# Side-chain chemistry at a minibinder interface with a Burkholderia response regulator

The site on this target, a response regulator transcription factor from Burkholderia, mixes two kinds of chemistry. Aliphatic and aromatic side chains lie beside charged groups and exposed backbone, so a binder must bury nonpolar surface without stranding polar atoms. Mutations in a 65-residue minibinder were examined against it, each candidate being compared with the baseline, the best design up to that point. All structures and effects were computed from predicted complexes, and none was measured.

Target sequence: MRKFKINVAFVNDRPLTCAGMQYIAHDNNVIELVGSYKTTDELVRELSGIQCDVAVIDYSVRGHTSHDGLTLMGYLRRAYPQLRVVILLAHENPLLIRSILRGGVTSIISKFDDLGHIVSAIHVCHSGGSYLSPVIKRVIDTGDESRETTVYQLTGRETEVLRLFFSGMTISQIAAKLHKGKQTISAQKMNAMKKLGLKNDIELIRYLQHMDLMD

Starting binder: DDDEEAEEKKAESFLSPEDRKIFRPILAIARKRLKKRLKKEGITDAAEIFKAFKALIAKVLFFAD

Computed backbone of the complex, before any changes:
């Protein structure tokens, strides 16, 4: 008996958003929601025991181990090469979007686009294609500021701190070189990482390796 | 109406009682705005209106927080 179903796992830590995905899947004859996970750690633990074709992952969801953000995408590509990934973003950060794409993810949906795009992305991604929702396409094409009120640009000092960090300097060495306190340098690095949507130093190193933004 | 009320209850079946308290007032505000927009656009077809309401429910769930 052939009944076409796409097995989907959803990762989101917000109860209403999880209910939203359940609501969308309920009346869709093609989508089978095989797992809904509040942390990326839960997804990683459960993947070996389920049949999953597509993972729809809210980028903001954290894990208590090192498997979240860009690190998770690298892990999933190596451990589950047949798994297709769709990333949900609540922000319009072009640097982050380009980092996600360079990491091998081909499908990104903005939460600010019509939610029918989630269903479309699942279908396209399952078939081996790529899908970028309209807000994501516009952000990549223009490279302009986010539609939010916040400007996602690094300050000159933040850029300098990241450049020195990438060259191999510790926080203490950077602090000494720039004649600043270690707390000041740590705060500048953390602020830069927050602006870039990066959660740890491993993600930051991978981002900097892929980006030519260290002037 | 009755179809929209049934659809709202279907959406609520995926929510805890606590989360329903967050969902209901937000949906009520969004529903008033949707009705105003559909009237302004001249949309009167019942099936089209219901489809728009279902899309609104999904949107409210995704953006309530």
């Amino acid at each position: 008996m052939r009944k076409f179903k796409i097995n989907v796992a959803f990762v989101n830590d917000r109860p209403l958003t999880c209910a939203g995905m359940q609501y969308i899947a309920h009346d869709n004859n093609v989508i089978e929601l095989v797992g809904s996970y509040k942390t990326t750690d839960e997804l990683v633990r459960e993947l070996s025991g389920i049949q999953c074709d597509v993972a729809v992952i809210d980028y903001s969801v954290r894990g208590h181990t090192s498997h979240d953000g860009l690190t998770l995408m690298g892990y999933l590509r190596r451990a589950y090469p047949q798994l297709r990934v769709v990333i949900l973003l609540a922000h319009e950060n072009p640097l982050l979007i380009r980092s996600i794409l360079r990491g091998g993810v081909t499908s990104i949906i903005s939460k600010f686009d019509d939610l029918g795009h989630i269903v479309s992305a699942i279908h396209v991604c399952h078939s081996g294609g790529s899908y970028l929702s309209p807000v994501i396409k516009r952000v990549i094409d223009t490279g302009d500021e986010s539609r939010e009120t916040t400007v996602y640009q690094l300050t000159g000092r933040e850029t300098e701190v990241l450049r020195l960090f990438f060259s191999g300097m510790t926080i203490s060495q950077i602090a000494a070189k720039l004649h600043k306190g270690k707390q000041t340098i740590s705060a500048q690095k953390m602020n830069a990482m927050k602006k870039l949507g990066l959660k740890n130093d491993i993600e930051l190193i991978r981002y900097l390796q892929h980006m030519d933004l260290m002037d | 109406d009755d179809d929209e009320e049934a659809e709202e209850k279907k959406a609520e079946s995926f929510l805890s009682p606590e989360d329903r308290k967050i969902f209901r007032p937000i949906l009520a505000i969004a529903r008033k705005r949707l009705k105003k927009r559909l009237k302004k656009e001249g949309i009167t077809d019942a099936a089209e209106i219901f489809k728009a309401f279902k899309a609104l429910i999904a949107k409210v769930l995704f953006f309530a927080d």

Initially, the binder's first and third helices flanked the target helix bearing L16, A19, G20 and Y23, while its C-terminal end reached target R14, K111 and F112.

## Contacts along the target helix

With F62H and F63Y together, the binder was predicted to bind much more loosely. Binder F62 had been surrounded by target F10, T17, G20, M21, I24, L115 and I118, and binder F63 had rested on target K111 and F112. The candidate had no reliable docked structure. A polar imidazole plausibly suited the largely nonpolar pocket poorly, although the tyrosine's share could not be separated.

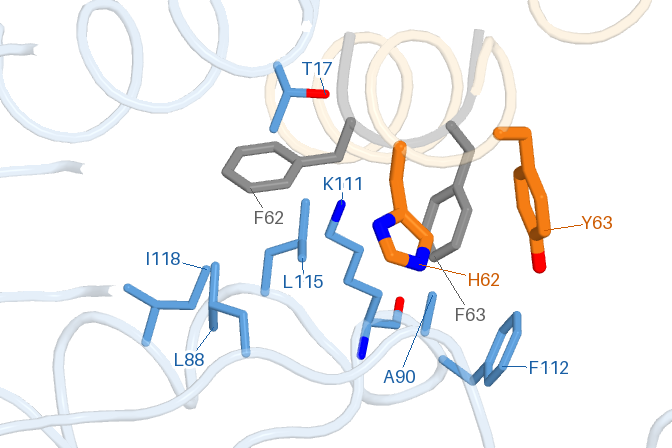
F62H and F63Y overlaid on the earlier pose near target T17, K111, F112, L115 and I118, with old side chains gray, new ones orange and target residues blue. Throughout, dashed lines are the polar contacts of just the one model drawn; only those that persist from model to model count as bonds in the text.

The A11K and L15Y candidate lost much of the baseline's predicted strength. Binder A11 had lain against target Y23, and binder L15 against target L16 and A19. Both replacements were larger and more polar, and either may have crowded these contacts, but the complex was too uncertain to tell.

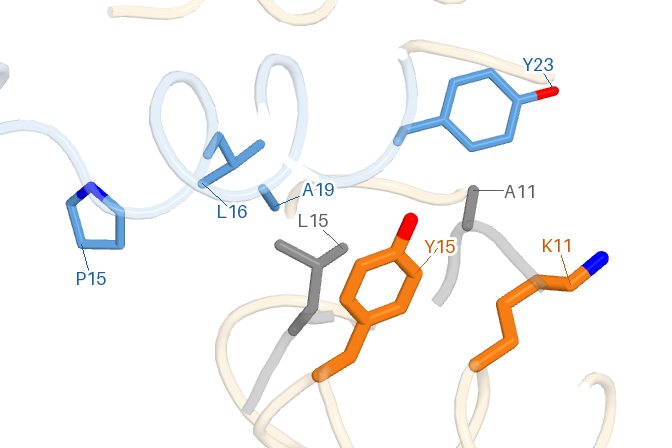
A11K and L15Y overlaid on the earlier pose beside target L16, A19 and Y23.

A58L improved predicted binding. The alanine had reached only target Y23 and I24, whereas leucine also met G20 and L115. It probably filled spare nonpolar space, outweighing the loss of a contact between binder F62 and target M21. This candidate became the baseline.

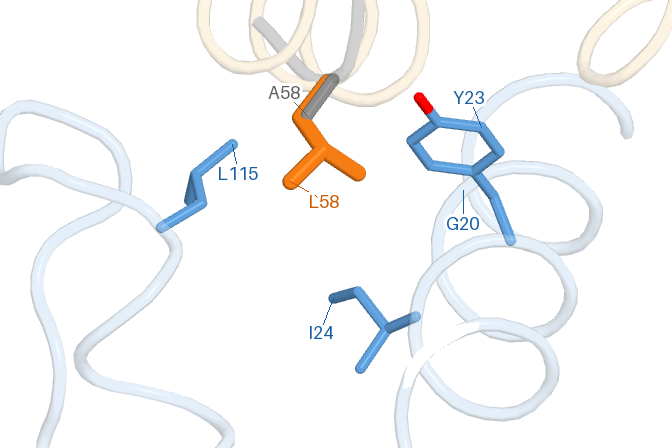
A58L among target G20, Y23, I24 and L115, with the old binder overlaid on the new pose.

Combining L61I with F62A gave a far looser binder in the prediction, with no dependable pose. Binder L61 had covered target A19 and G20 and formed a backbone-to-backbone hydrogen bond with T17. Isoleucine branches closer to the backbone, while alanine would leave most of the F62 pocket empty. Either could have contributed.

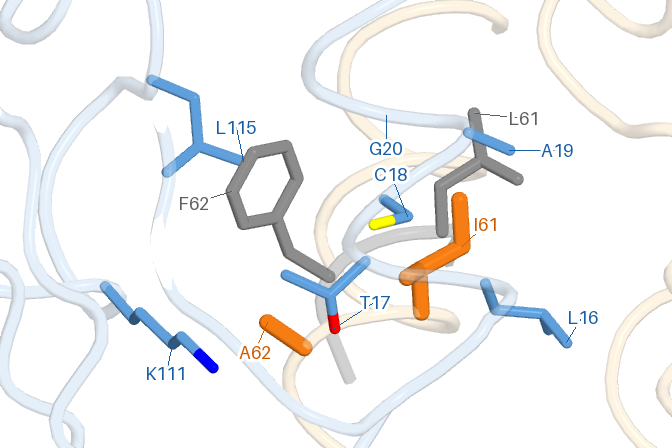
L61I and F62A overlaid on the earlier pose near target T17, A19, G20 and L115.

## The margins of the site

A30G left the binder's modelled grip about as it was. The alanine, in the second helix, had only grazed target I202 and I205, and glycine made no lasting contact. Binder L58 also lost its contact with target G20, without evident cost. The mutation was not kept.

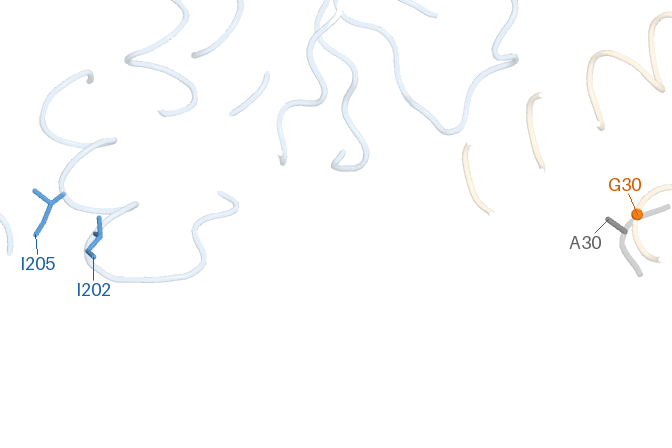
A30G near target I202 and I205.

The A55K candidate was predicted to bind about as tightly as the baseline. Alanine had made no persistent target contact, but lysine formed a salt bridge with target D114, and binder F62 gained a backbone hydrogen bond to target T17. The cost of desolvating and ordering a lysine may have offset these gains. The baseline was unchanged.

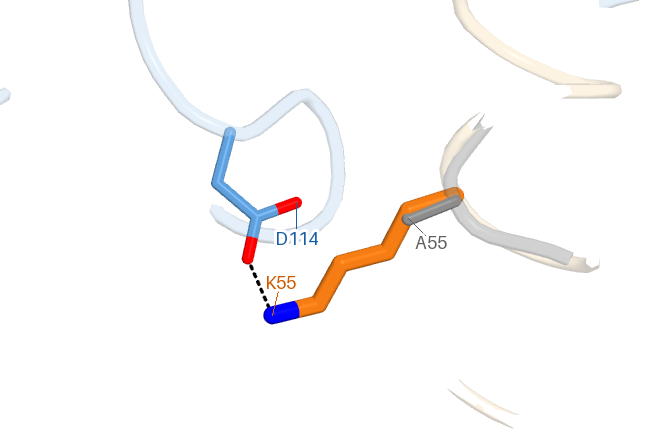
A55K beside target D114.

With K10R and I22R, the computed interaction weakened greatly. Binder K10 had lain against target H26, and binder I22 had brushed target L16. Arginine preserved the charge at position 10 but introduced one beside a nonpolar residue at position 22. That was a possible cause, though no trustworthy pose emerged to test it.

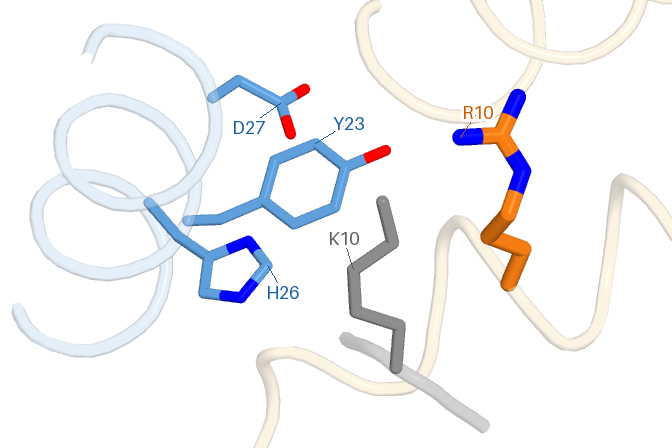
K10R overlaid on the earlier pose near target Y23, H26 and D27.

L15F and L56P together sharply reduced predicted binding and left the docking unresolved. Phenylalanine enlarged the side chain facing target L16 and A19. Binder L56 had scarcely reached target I202, but proline there could have distorted the third helix, which carried much of the interface.

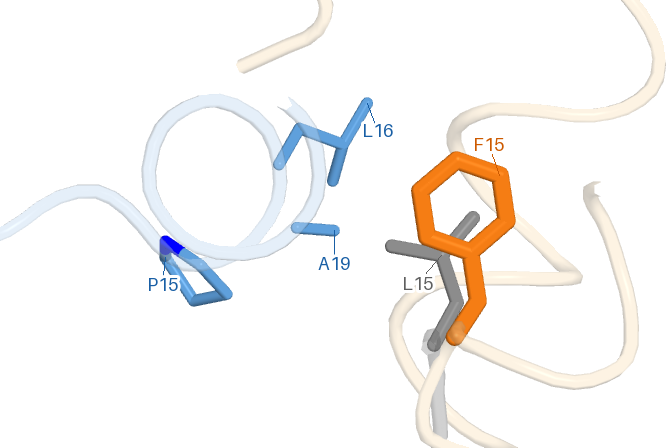
L15F overlaid on the earlier pose beside target P15, L16 and A19.

## The third helix and the C-terminal tail

A64N yielded a looser binder in the model. Alanine had only skimmed target L16 and R206, whereas asparagine settled against L16. Placing a polar amide on a leucine may have cost hydration without supplying a hydrogen-bond partner.

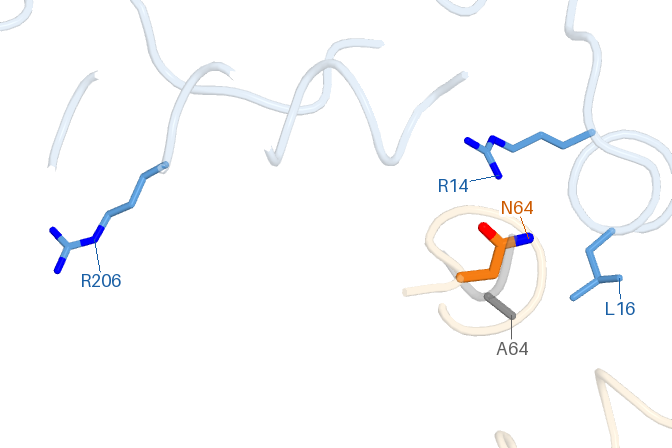
A64N near target R14, L16 and R206.

D19Y and L61S greatly loosened the predicted grip, and the binder could not be placed with confidence. Binder D19 had contacted target L16. Serine could in principle retain the backbone hydrogen bond from position 61 to target T17, but could hardly cover A19 and G20 as leucine had. The tyrosine's effect was not isolated.

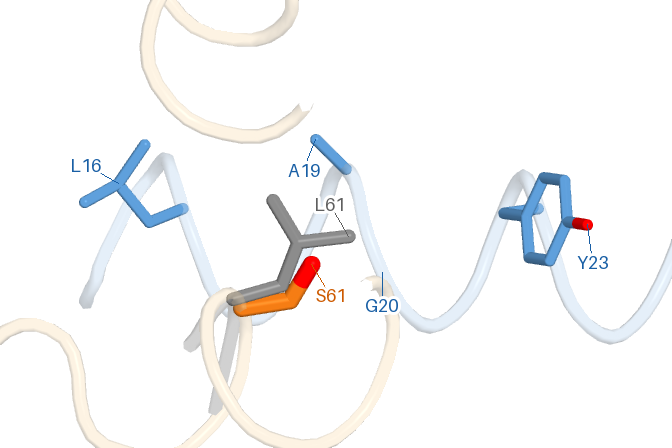
L61S near target L16, A19, G20 and Y23.

The K54E and L61I candidate was predicted to bind much more loosely, and its pose was uncertain. Binder K54 had formed a salt bridge with target D27, so glutamate would turn an attraction into a repulsion. L61I again changed the shape presented to target A19 and G20, leaving two plausible causes.

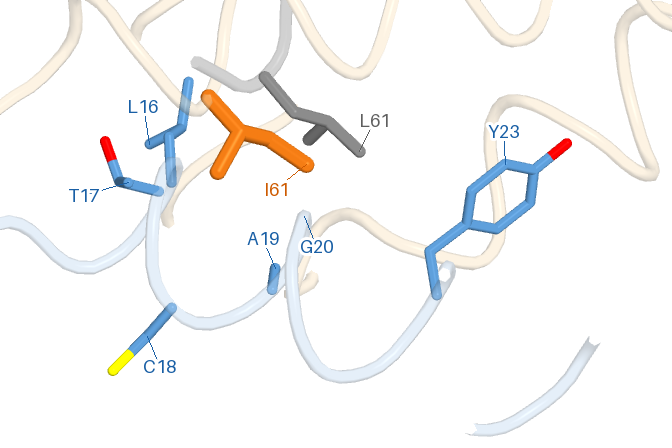
L61I overlaid on the earlier pose near target T17, A19, G20 and Y23.

With D65S, the modelled interaction lost strength. The binder's terminal aspartate had contacted target R14 and L16 and hydrogen-bonded to the L16 backbone. Serine kept only the R14 contact, suggesting that its short, neutral side chain could not replace the carboxylate.

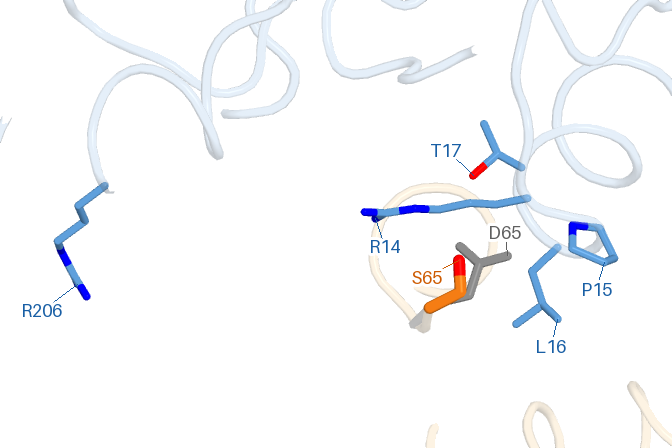
D65S near target R14, L16 and T17.

L56W reduced predicted binding greatly. Leucine had made only marginal contact with target I202, and tryptophan made no consistent target contact, so the contacts did not explain the loss. As with proline at this position, a disturbance of the binder's own structure was possible.

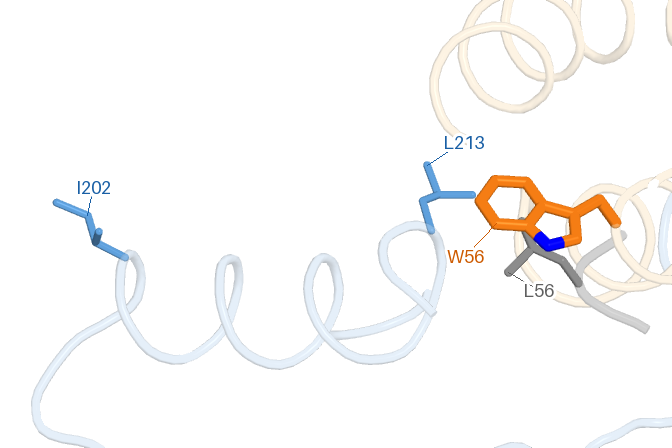
L56W near target I202 and L213.

Pairing A64L with D65A produced a far weaker binder by prediction, with no credible pose. Leucine added bulk where alanine had barely reached target L16 and R206, while D65A removed the carboxylate beside the L16 backbone.

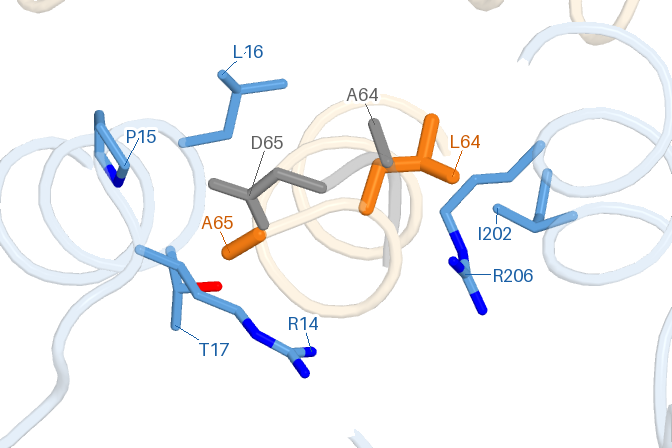
A64L and D65A overlaid on the earlier pose near target R14, L16, I202 and R206.

D65A alone loosened the computed grip, though less severely than the pair. Alanine lost the hydrogen bond and retained only faint contact with target R14 and L16. This agreed with the serine result and implied that A64L had added a penalty of its own.

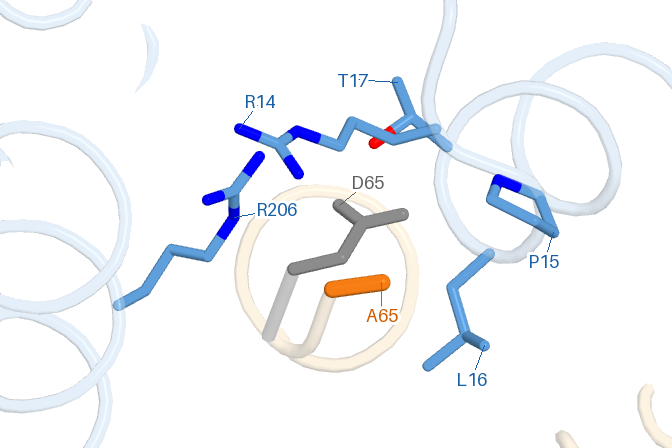
D65A near target R14, L16 and T17.

The K59I candidate was predicted to bind much more loosely and had no reliable pose. Lysine had only brushed target L115 and I202, so direct contacts offered little explanation. Losing a charge or adding a β-branched residue within the helix may have mattered.

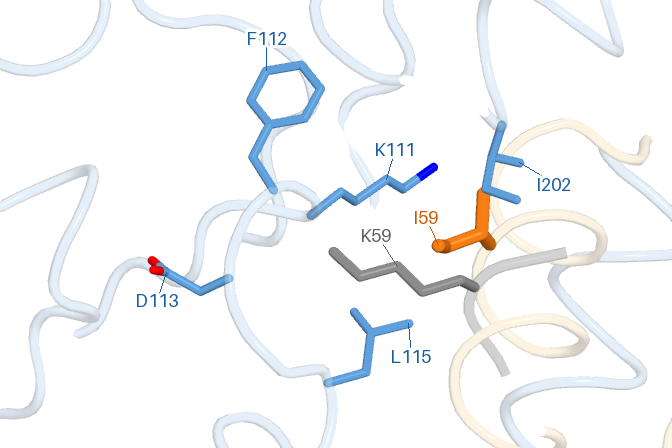
K59I overlaid on the earlier pose near target K111, D113, L115 and I202.

## The aromatic patches of the target

With D1S and K10I, the predicted interaction gained strength. Binder position 1 made no stable target contact before or after. At position 10, lysine had contacted target H26, whereas isoleucine lay against both Y23 and H26. Nonpolar packing on these rings was the likelier source of the gain, although neither mutation was tested alone. Both entered the baseline.

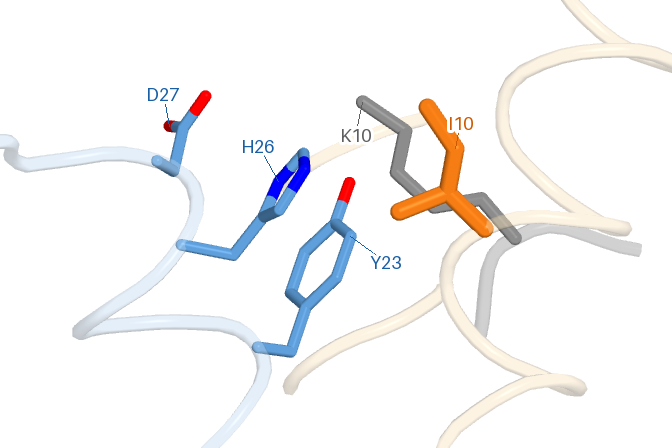
K10I beside target Y23, H26 and D27.

L58V and F63W together improved predicted binding. Valine retained target Y23, I24 and L115 but gave up G20. Phenylalanine at position 63 had contacted target K111, whereas tryptophan also reached F112 and hydrogen-bonded to the K111 backbone, as its indole NH permits. Elsewhere, binder K54 gained packing against target D27, and binder F62 gained contact with target F10 and a backbone hydrogen bond to T17. The two mutations could not be credited separately, and both were kept.

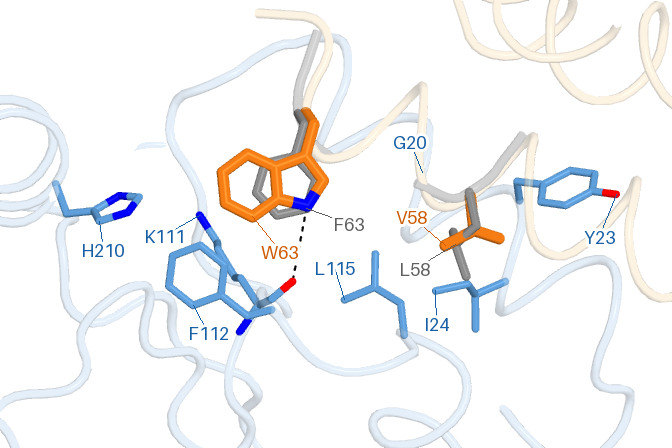
L58V and F63W among target Y23, I24, K111, F112 and L115.

## The resulting interface

This last candidate was the best overall. It differed from the start by D1S, K10I, A58V and F63W, had a confidently modelled interface, and was predicted to bind far more strongly than the starting binder.

Final binder: SDDEEAEEKIAESFLSPEDRKIFRPILAIARKRLKKRLKKEGITDAAEIFKAFKALIVKVLFWAD

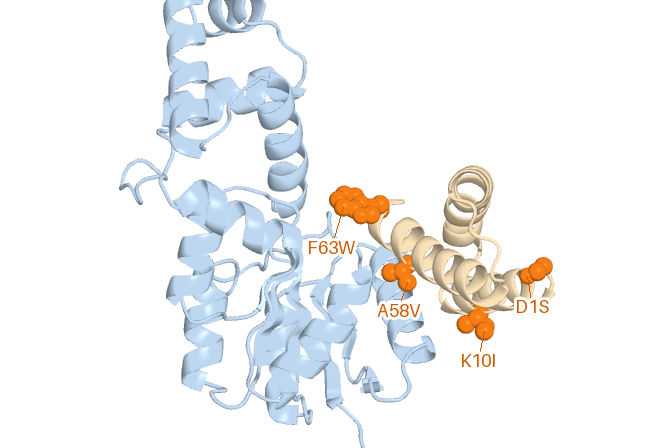
The final complex, with the target pale blue, the binder pale orange and the side chains that differ from the start shown as orange spheres.

The predictions favored a nonpolar core on the binder's third helix: F62 in the pocket around target I24, L115 and I118, L61 over target A19 and G20, and leucine or valine at position 58 reaching target L115. On the opposite flank, binder I10, A11 and F14 packed against target Y23, and binder L15 covered target L16 and A19. The favored polar groups had specific partners, with binder W63 bonded to the target K111 backbone, binder D65 to the target L16 backbone, and binder K54 paired with target D27. Support for several of these choices came only from paired mutations.

The predictions argued against shortening and neutralizing binder D65, enlarging A64, or replacing L56 or K59 despite their sparse target contacts. Every pair that altered binder L15, L61 or F62 also fared much worse. Added contact was not sufficient in itself, since a new peripheral salt bridge to target D114 brought no predicted gain.